Side-chain preferences of an antibody Fv against a HicA family toxin

An arginine on a strand of the target, a type II toxin-antitoxin HicA family toxin from Actinomycetes, is held by acidic residues of the antibody. Beside it lie lysine-bearing loops and helices carrying glutamates. All structures here are computed, and every effect reflects how a model rates the interface, not a measurement.

Target sequence: MPVLVMAPLTSATMGEQWPSLRGRRMRAILERLCGDPVRREGSHCTFRSPKTGELFTFAYHDNREIRGHMVRRILVVDVGLKTEEARREAR

Starting Fv: VH: QVQLQESGPGLVAPSQSLSITCTVSGFSLTKYVVNWVRQPPGKGLEWLGMIFEDDDKSYNSALKSRLSISKDNSKSQVFLKMNSLHTDDTARYYCARNKGTGMAYWGQGTTVTVSS VL: DIVLTQSPASLSASVGETVTITCRASGNVYSFFAWYQQKQGKSPQLLVYYADSLEDGVPSRFSGSGSGTQYSLKINSLQPDDFGSYYCQHYNPNSVTFGGGTKLEIK

A model of the two together, with the target as the first chain:
Amino acid sequence: MPVLVMAPLTSATMGEQWPSLRGRRMRAILERLCGDPVRREGSHCTFRSPKTGELFTFAYHDNREIRGHMVRRILVVDVGLKTEEARREAR
Amino acid sequence: QVQLQESGPGLVAPSQSLSITCTVSGFSLTKYVVNWVRQPPGKGLEWLGMIFEDDDKSYNSALKSRLSISKDNSKSQVFLKMNSLHTDDTARYYCARNKGTGMAYWGQGTTVTVSS
Amino acid sequence: DIVLTQSPASLSASVGETVTITCRASGNVYSFFAWYQQKQGKSPQLLVYYADSLEDGVPSRFSGSGSGTQYSLKINSLQPDDFGSYYCQHYNPNSVTFGGGTKLEIK
């Protein structure tokens, strides 16, 4: 298994924690940043990263909360926003 | 060594169709995005569209009704077709391969003149 | 669709000067942004990608910066080889947009 680097969940790492987002809001952000989903299968939407051109899948539930560390991972790693851009998007 | 080369008709009459072939080498069309870009004489660059590794496509919205992009992965060729030509479609036509968010590799371009 | 407004449209400068070309987007384009140089009669060449990353072989006197809707290309200590046209570009998987270009000429 690959070595997993776990980021701290406390505010000590940054001045503010990454906010949680509802699935509906994350979906809207992804559609704005990545365009229409390449594919939609049930609650899963597949998007193309504007940074890398690679596909990634987002599991979508309207009212389910996406935790802040996952918000960061989706926006910074999958989409390819710089950290400050991603932080502003998630506010 | 990544190379792209465009081949087109040179002169085409208005209302006819344009077909241009981009022949690539040094990479696989199953792994990289290729763009079409044109440049009218003395003017700027205009993106026409792109074709993704999985054959998905995106087009310039203003030109979408007249454009078709396709490819043949086994022949390493990408095709641009544009219908209903106008004299304003006179331009140098390029194909270019992405490197992330930028087009790092360009063909030398082929000039197409739309004239009676 | 995003519109890129590039300025100035033309610029005269002397060898050794520092110049800045700007590009304003009609909406937030994030760092999905690139700059190209095109010398007379040649194909465009990528200079900067991801807003501020230099392409291999591009001299360090070129630099990109910006965020949101405002992006800039700075050329320090102009050399004779730097004269030509410059284009900004925004990318997303649905569309690509070029700015109108800046012609950089010898004063």

Numbering is sequential along each chain, and residues without a heavy-chain or light-chain label are the target's. Initially, heavy-chain Phe52, Glu53 and Asp54 surround Arg48, while the light chain covers most of the remaining site. Each design is compared with the parent sequence, the best found up to that point.

The first design combines light-chain Phe32Ser, Tyr50Trp, Tyr91Val and Asn94Gln, and is predicted to diminish binding greatly. No reliable pose emerges. The original aromatic rings pack around Pro50, Lys51 and Lys82, so lost packing is plausible, but no single mutation can be blamed.

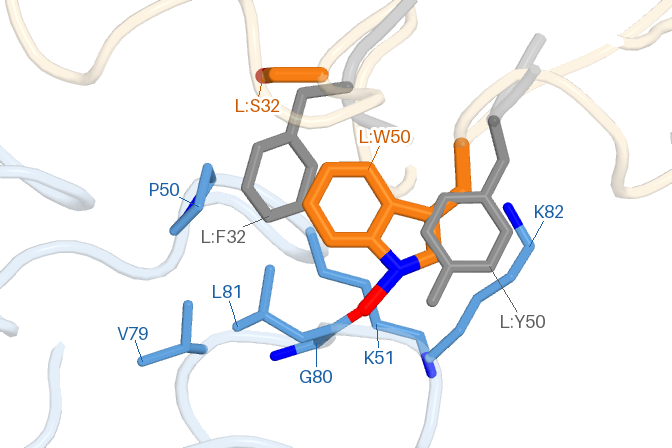
Light-chain Tyr50Trp and Phe32Ser near Pro50, Lys51 and Gly80, with old side chains gray, new ones orange and target residues blue. Only one of the repeated predictions is pictured each time, with dashes for its possible hydrogen bonds; only those that persist from model to model count as bonds in the text.

Heavy-chain Gly100Glu, in CDR-H3, is expected to help. Both residues only graze Lys51, so the contacts do not explain the gain, although attraction to the lysine may contribute. The glutamate joins the parent sequence.

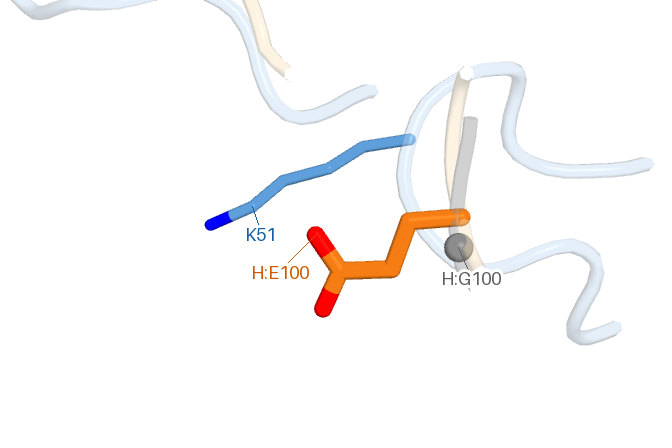
Heavy-chain Gly100Glu beside Lys51.

With light-chain Tyr30Arg, Pro93Tyr, Asn94Arg and Ser95Tyr, the modelled interface deteriorates sharply. The Fv has no dependable placement. These mutations disturb both CDR-L1, which lies against the helices, and CDR-L3, which meets Cys34, Arg48 and Pro50.

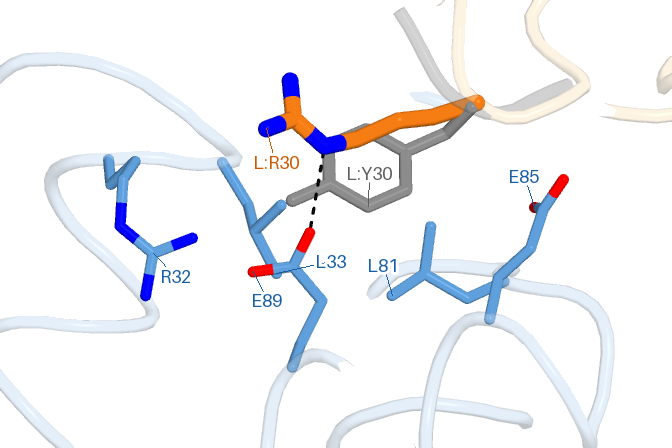
Light-chain Tyr30Arg among Arg32, Leu33, Leu81, Glu85 and Glu89.

Light-chain Tyr50Asp, in CDR-L2, is expected to hurt badly. The tyrosine packs against Lys51 and Lys82 and hydrogen-bonds to the Gly80 backbone, whereas the variant yields no trustworthy pose. Aspartate complements lysine in charge but probably lacks the necessary reach and surface.

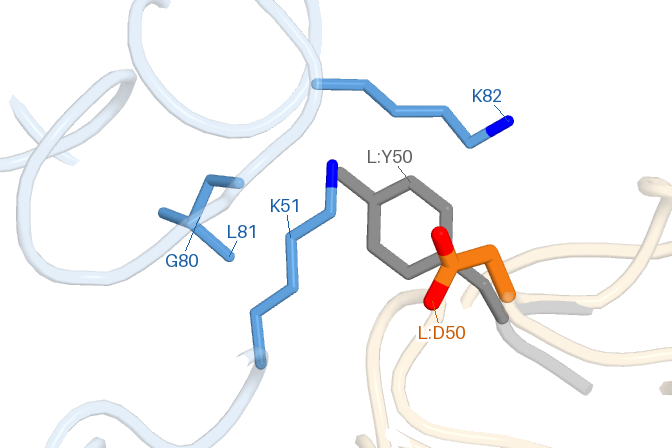
Light-chain Tyr50Asp near Lys51, Gly80 and Lys82.

Light-chain Tyr30Arg on its own is predicted to diminish binding severely. The tyrosine rests on Leu33, Leu81, Glu85 and Glu89 and hydrogen-bonds to Arg32 and Glu89; with arginine, the docking becomes uncertain. Despite the nearby glutamates, a flexible cation seems a poor substitute for a ring lying on leucines.

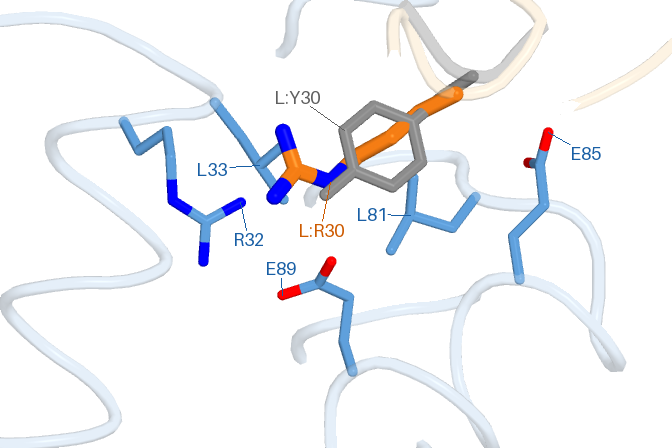
Light-chain Tyr30Arg, laid onto the earlier design's pose, near Arg32, Leu33 and Glu89.

When light-chain Pro93Tyr is made alone, the modelled interface deteriorates. Proline packs against Cys34, Arg48 and Pro50, but tyrosine merely brushes Cys34, and light-chain Tyr91 loses its packing with Pro50. In this setting, the larger ring apparently finds no snug position.

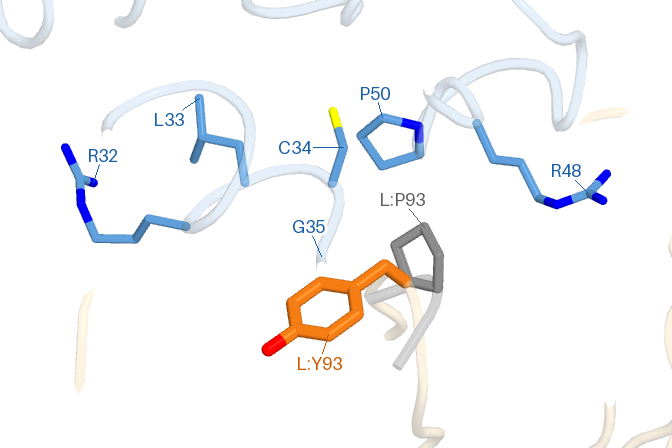
Light-chain Pro93Tyr near Cys34, Arg48 and Pro50.

Light-chain Tyr50Glu is expected to hurt considerably. Glutamate still packs against Lys51 and makes a hydrogen bond with Lys82 involving backbone, but the Lys82 packing and Gly80 bond disappear. As with aspartate, charge does not appear to replace the tyrosine's ring and hydroxyl.

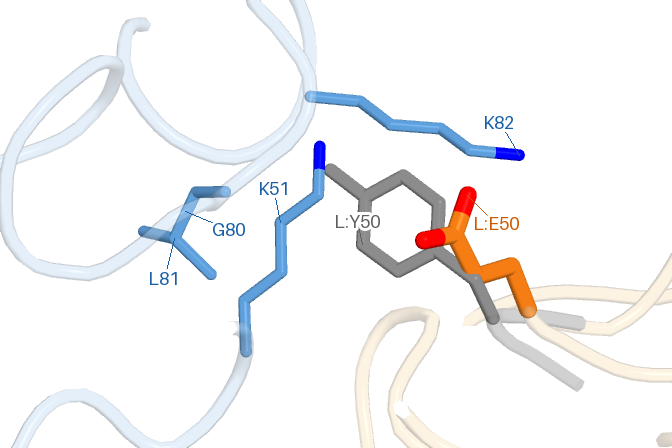
Light-chain Tyr50Glu near Lys51, Gly80 and Lys82.

Heavy-chain Glu53Ser and Glu100Pro, together with light-chain Tyr30His and Phe32Tyr, are predicted to diminish binding markedly. No convincing pose remains. The design removes a salt bridge partner of Arg48, replaces the newly adopted glutamate and alters both CDR-L1 rings, and these effects cannot be separated.

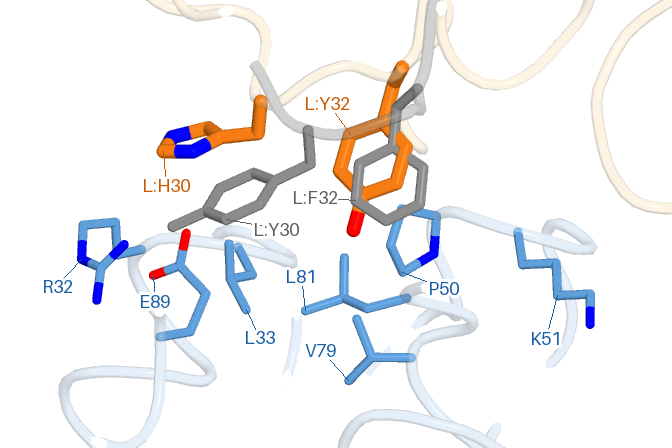
Light-chain Tyr30His and Phe32Tyr near Leu33, Pro50, Lys51 and Leu81.

Under light-chain Asp52Arg, the modelled interface deteriorates greatly. The aspartate forms a salt bridge with Lys82, and the variant cannot be placed with confidence. Reversing the charge presumably turns attraction into repulsion.

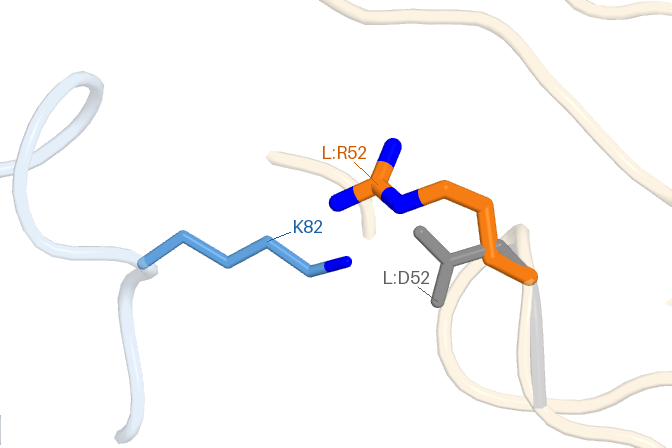
Light-chain Asp52Arg, laid onto the earlier design's pose, beside Lys82.

Light-chain Ser31Gln is expected to hurt. Glutamine keeps the serine's packing against Lys82 but loses its hydrogen bonding to Glu85. Light-chain Tyr30 also stops packing against Glu85, and light-chain Pro93 against Cys34, suggesting that the longer side chain shifts the fit.

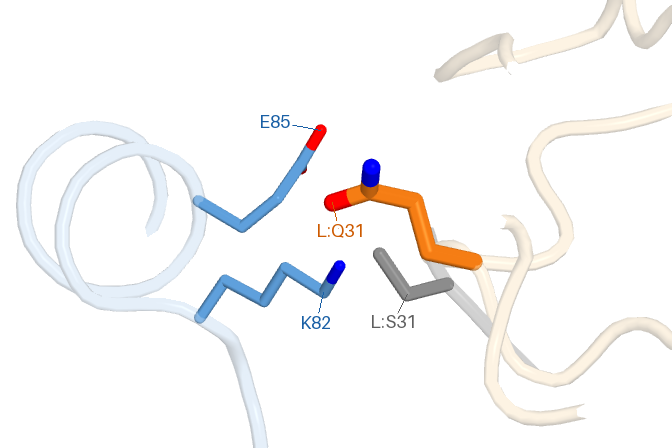
Light-chain Ser31Gln near Lys82 and Glu85.

Combining heavy-chain Thr101Ile with light-chain Tyr30Arg, Pro93Tyr and Asn94Arg is predicted to diminish binding steeply. Without a reliable pose, new contacts cannot be read. Light-chain Tyr30Arg causes a large predicted loss by itself, so little can be inferred about the others.

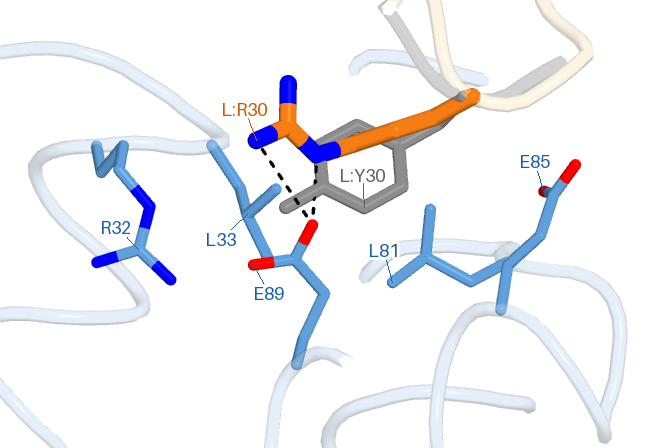
Light-chain Tyr30Arg near Leu33, Leu81, Glu85 and Glu89.

Light-chain Ser31Asp is expected to hurt greatly. Aspartate gains a salt bridge with Lys82, and light-chain Asn28 now hydrogen-bonds to Glu85. However, the serine's bonding to Glu85 is lost, as is the bond from light-chain Tyr30 to Arg32. Like glutamine, aspartate fails to reproduce the serine's role, and its charge may also repel Glu85.

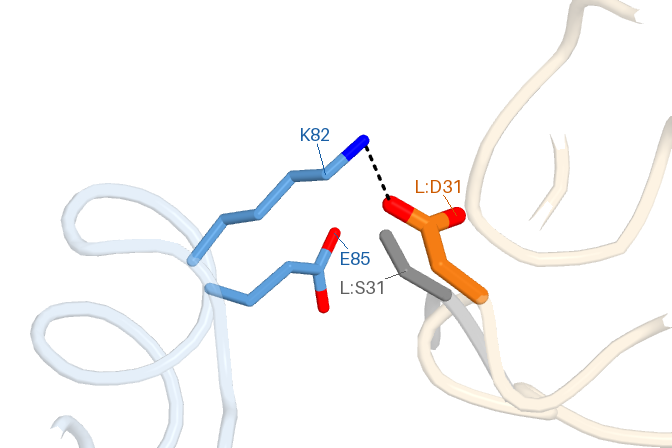
Light-chain Ser31Asp near Lys82 and Glu85.

With light-chain Asn94Arg alone, the modelled interface improves. Asparagine lightly touches Gly35 and Asp36, and arginine adds only a glancing contact with Cys34. Attraction to Asp36 is possible, but the contacts offer no clear explanation. The arginine is carried into the parent sequence.

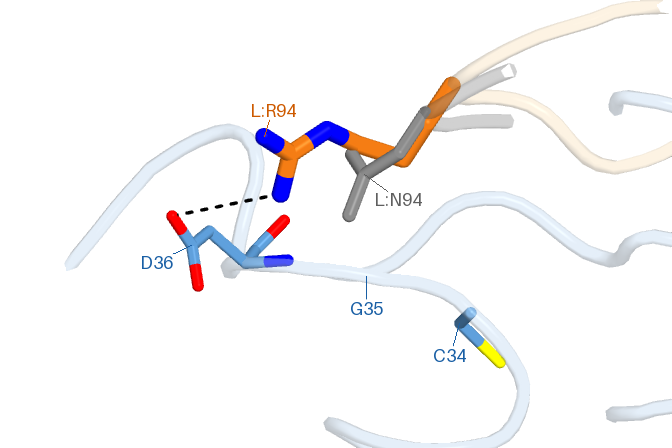
Light-chain Asn94Arg beside Cys34, Gly35 and Asp36.

Heavy-chain Asp56Gly, Ser58Ala and Thr101Gly, together with light-chain Pro93Tyr, are predicted to boost binding. The tyrosine keeps the proline's packing against Arg48 and Pro50, extends it to Thr52 and Gly53, and hydrogen-bonds to the Thr52 backbone. Light-chain Arg94 now packs against Cys34 and bonds to the Leu33 and Cys34 backbone, although light-chain Tyr91 loses its Pro50 packing.

The heavy-chain mutations give up a faint contact with Val38 and loosen the contact with Lys51. Since light-chain Pro93Tyr is unfavorable in the earlier background, its fit probably depends on the smaller heavy-chain residues, on light-chain Arg94, or on both. Credit belongs to the whole set, which enters the parent sequence.

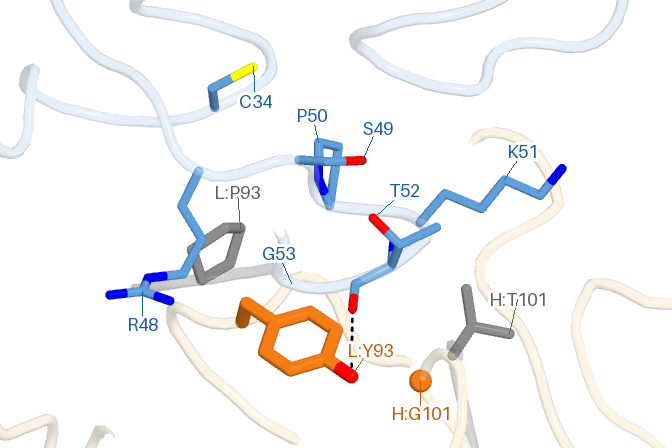
Light-chain Pro93Tyr and heavy-chain Thr101Gly near Arg48, Pro50, Lys51 and Thr52.

Light-chain Tyr30Thr, Phe32Ser, Tyr93Lys and Arg94Met are together expected to hurt severely. The model settles on no dependable pose. Stripping aromatic rings from across the site, along with the arginine that bonds to the target backbone, probably leaves too little to anchor the light chain.

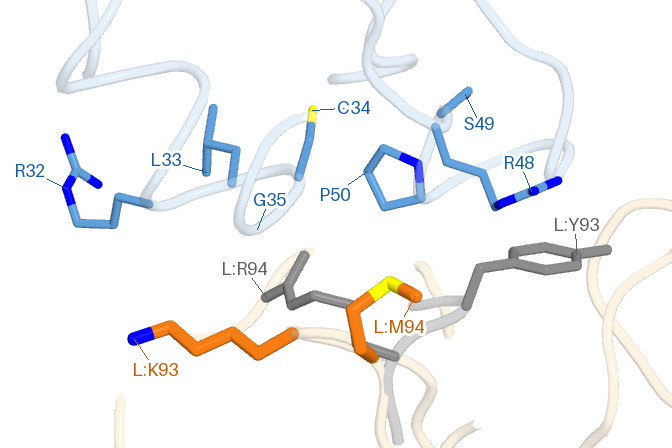
Light-chain Tyr93Lys and Arg94Met, laid onto the earlier design's pose, near Leu33, Cys34, Arg48 and Pro50.

Light-chain Phe32Asn is predicted to diminish binding. Phenylalanine packs against Pro50, Lys51, Gly80 and Leu81, of which asparagine retains only Lys51. Light-chain Ser31 trades its Glu85 bond and Lys82 packing for a bond to Lys82, light-chain Tyr50 gains one to the Lys51 backbone, and light-chain Tyr30 loses its bond to Arg32. The new polar contacts seem not to repay the lost nonpolar packing.

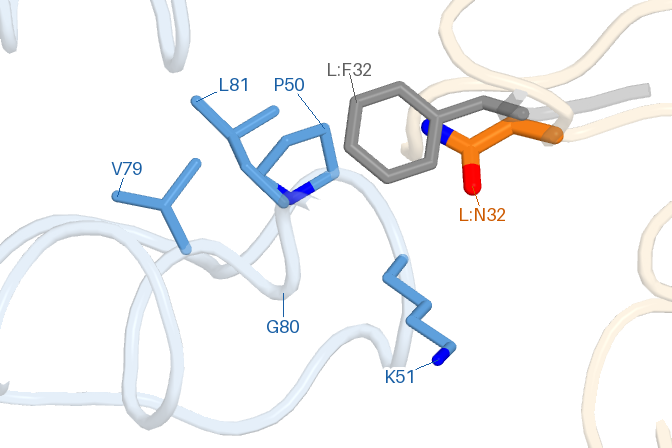
Light-chain Phe32Asn near Pro50, Lys51, Gly80 and Leu81.

With heavy-chain Gly101Arg and light-chain Tyr50Asp, Tyr93Gly and Arg94Thr, the modelled interface deteriorates substantially. The new arginine packs against Lys51 and bonds to its backbone, and the glycine makes a backbone bond with Cys34. However, the packing of both tyrosines is gone, the aspartate only skims Lys51, and the threonine makes just loose contacts around Cys34 and Val38. Light-chain Tyr50Asp, damaging alone, may account for much of the decline.

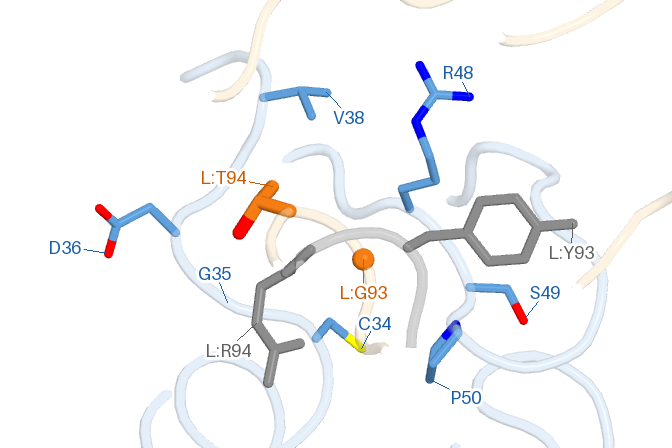
Light-chain Tyr93Gly and Arg94Thr near Cys34, Gly35, Arg48 and Pro50.

The best design overall carries heavy-chain Asp56Gly, Ser58Ala, Gly100Glu and Thr101Gly with light-chain Pro93Tyr and Asn94Arg. Its interface is modelled with confidence, and it is predicted to bind far better than the starting Fv.

Final Fv: VH: QVQLQESGPGLVAPSQSLSITCTVSGFSLTKYVVNWVRQPPGKGLEWLGMIFEDDGKAYNSALKSRLSISKDNSKSQVFLKMNSLHTDDTARYYCARNKEGGMAYWGQGTTVTVSS VL: DIVLTQSPASLSASVGETVTITCRASGNVYSFFAWYQQKQGKSPQLLVYYADSLEDGVPSRFSGSGSGTQYSLKINSLQPDDFGSYYCQHYNYRSVTFGGGTKLEIK

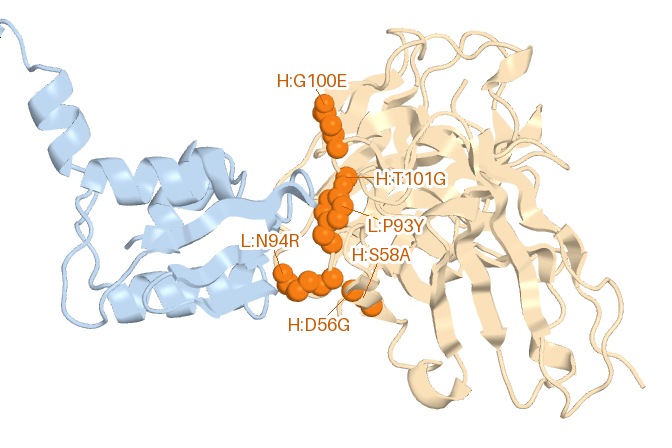
The final complex, with the target pale blue, the Fv pale orange and side chains that differ from the start as orange spheres.

The predictions favor a binder built on light-chain aromatics: Tyr30 against the helices, Phe32 over Pro50 and Leu81, and Tyr50 against the lysines, with a bond to Gly80. They also favor a small hydroxyl at light-chain position 31 for Glu85 and an acid at light-chain position 52 for Lys82. Heavy-chain Phe52, Glu53 and Asp54 hold Arg48 in the final model, though none is tested alone. Heavy-chain Glu100 and light-chain Arg94 are each expected to help, while light-chain Tyr93 is favored only alongside its accompanying mutations. The changes to avoid are exchanging the anchoring rings for charged or small polar residues, enlarging or charging light-chain Ser31, and facing Lys82 with a positive charge.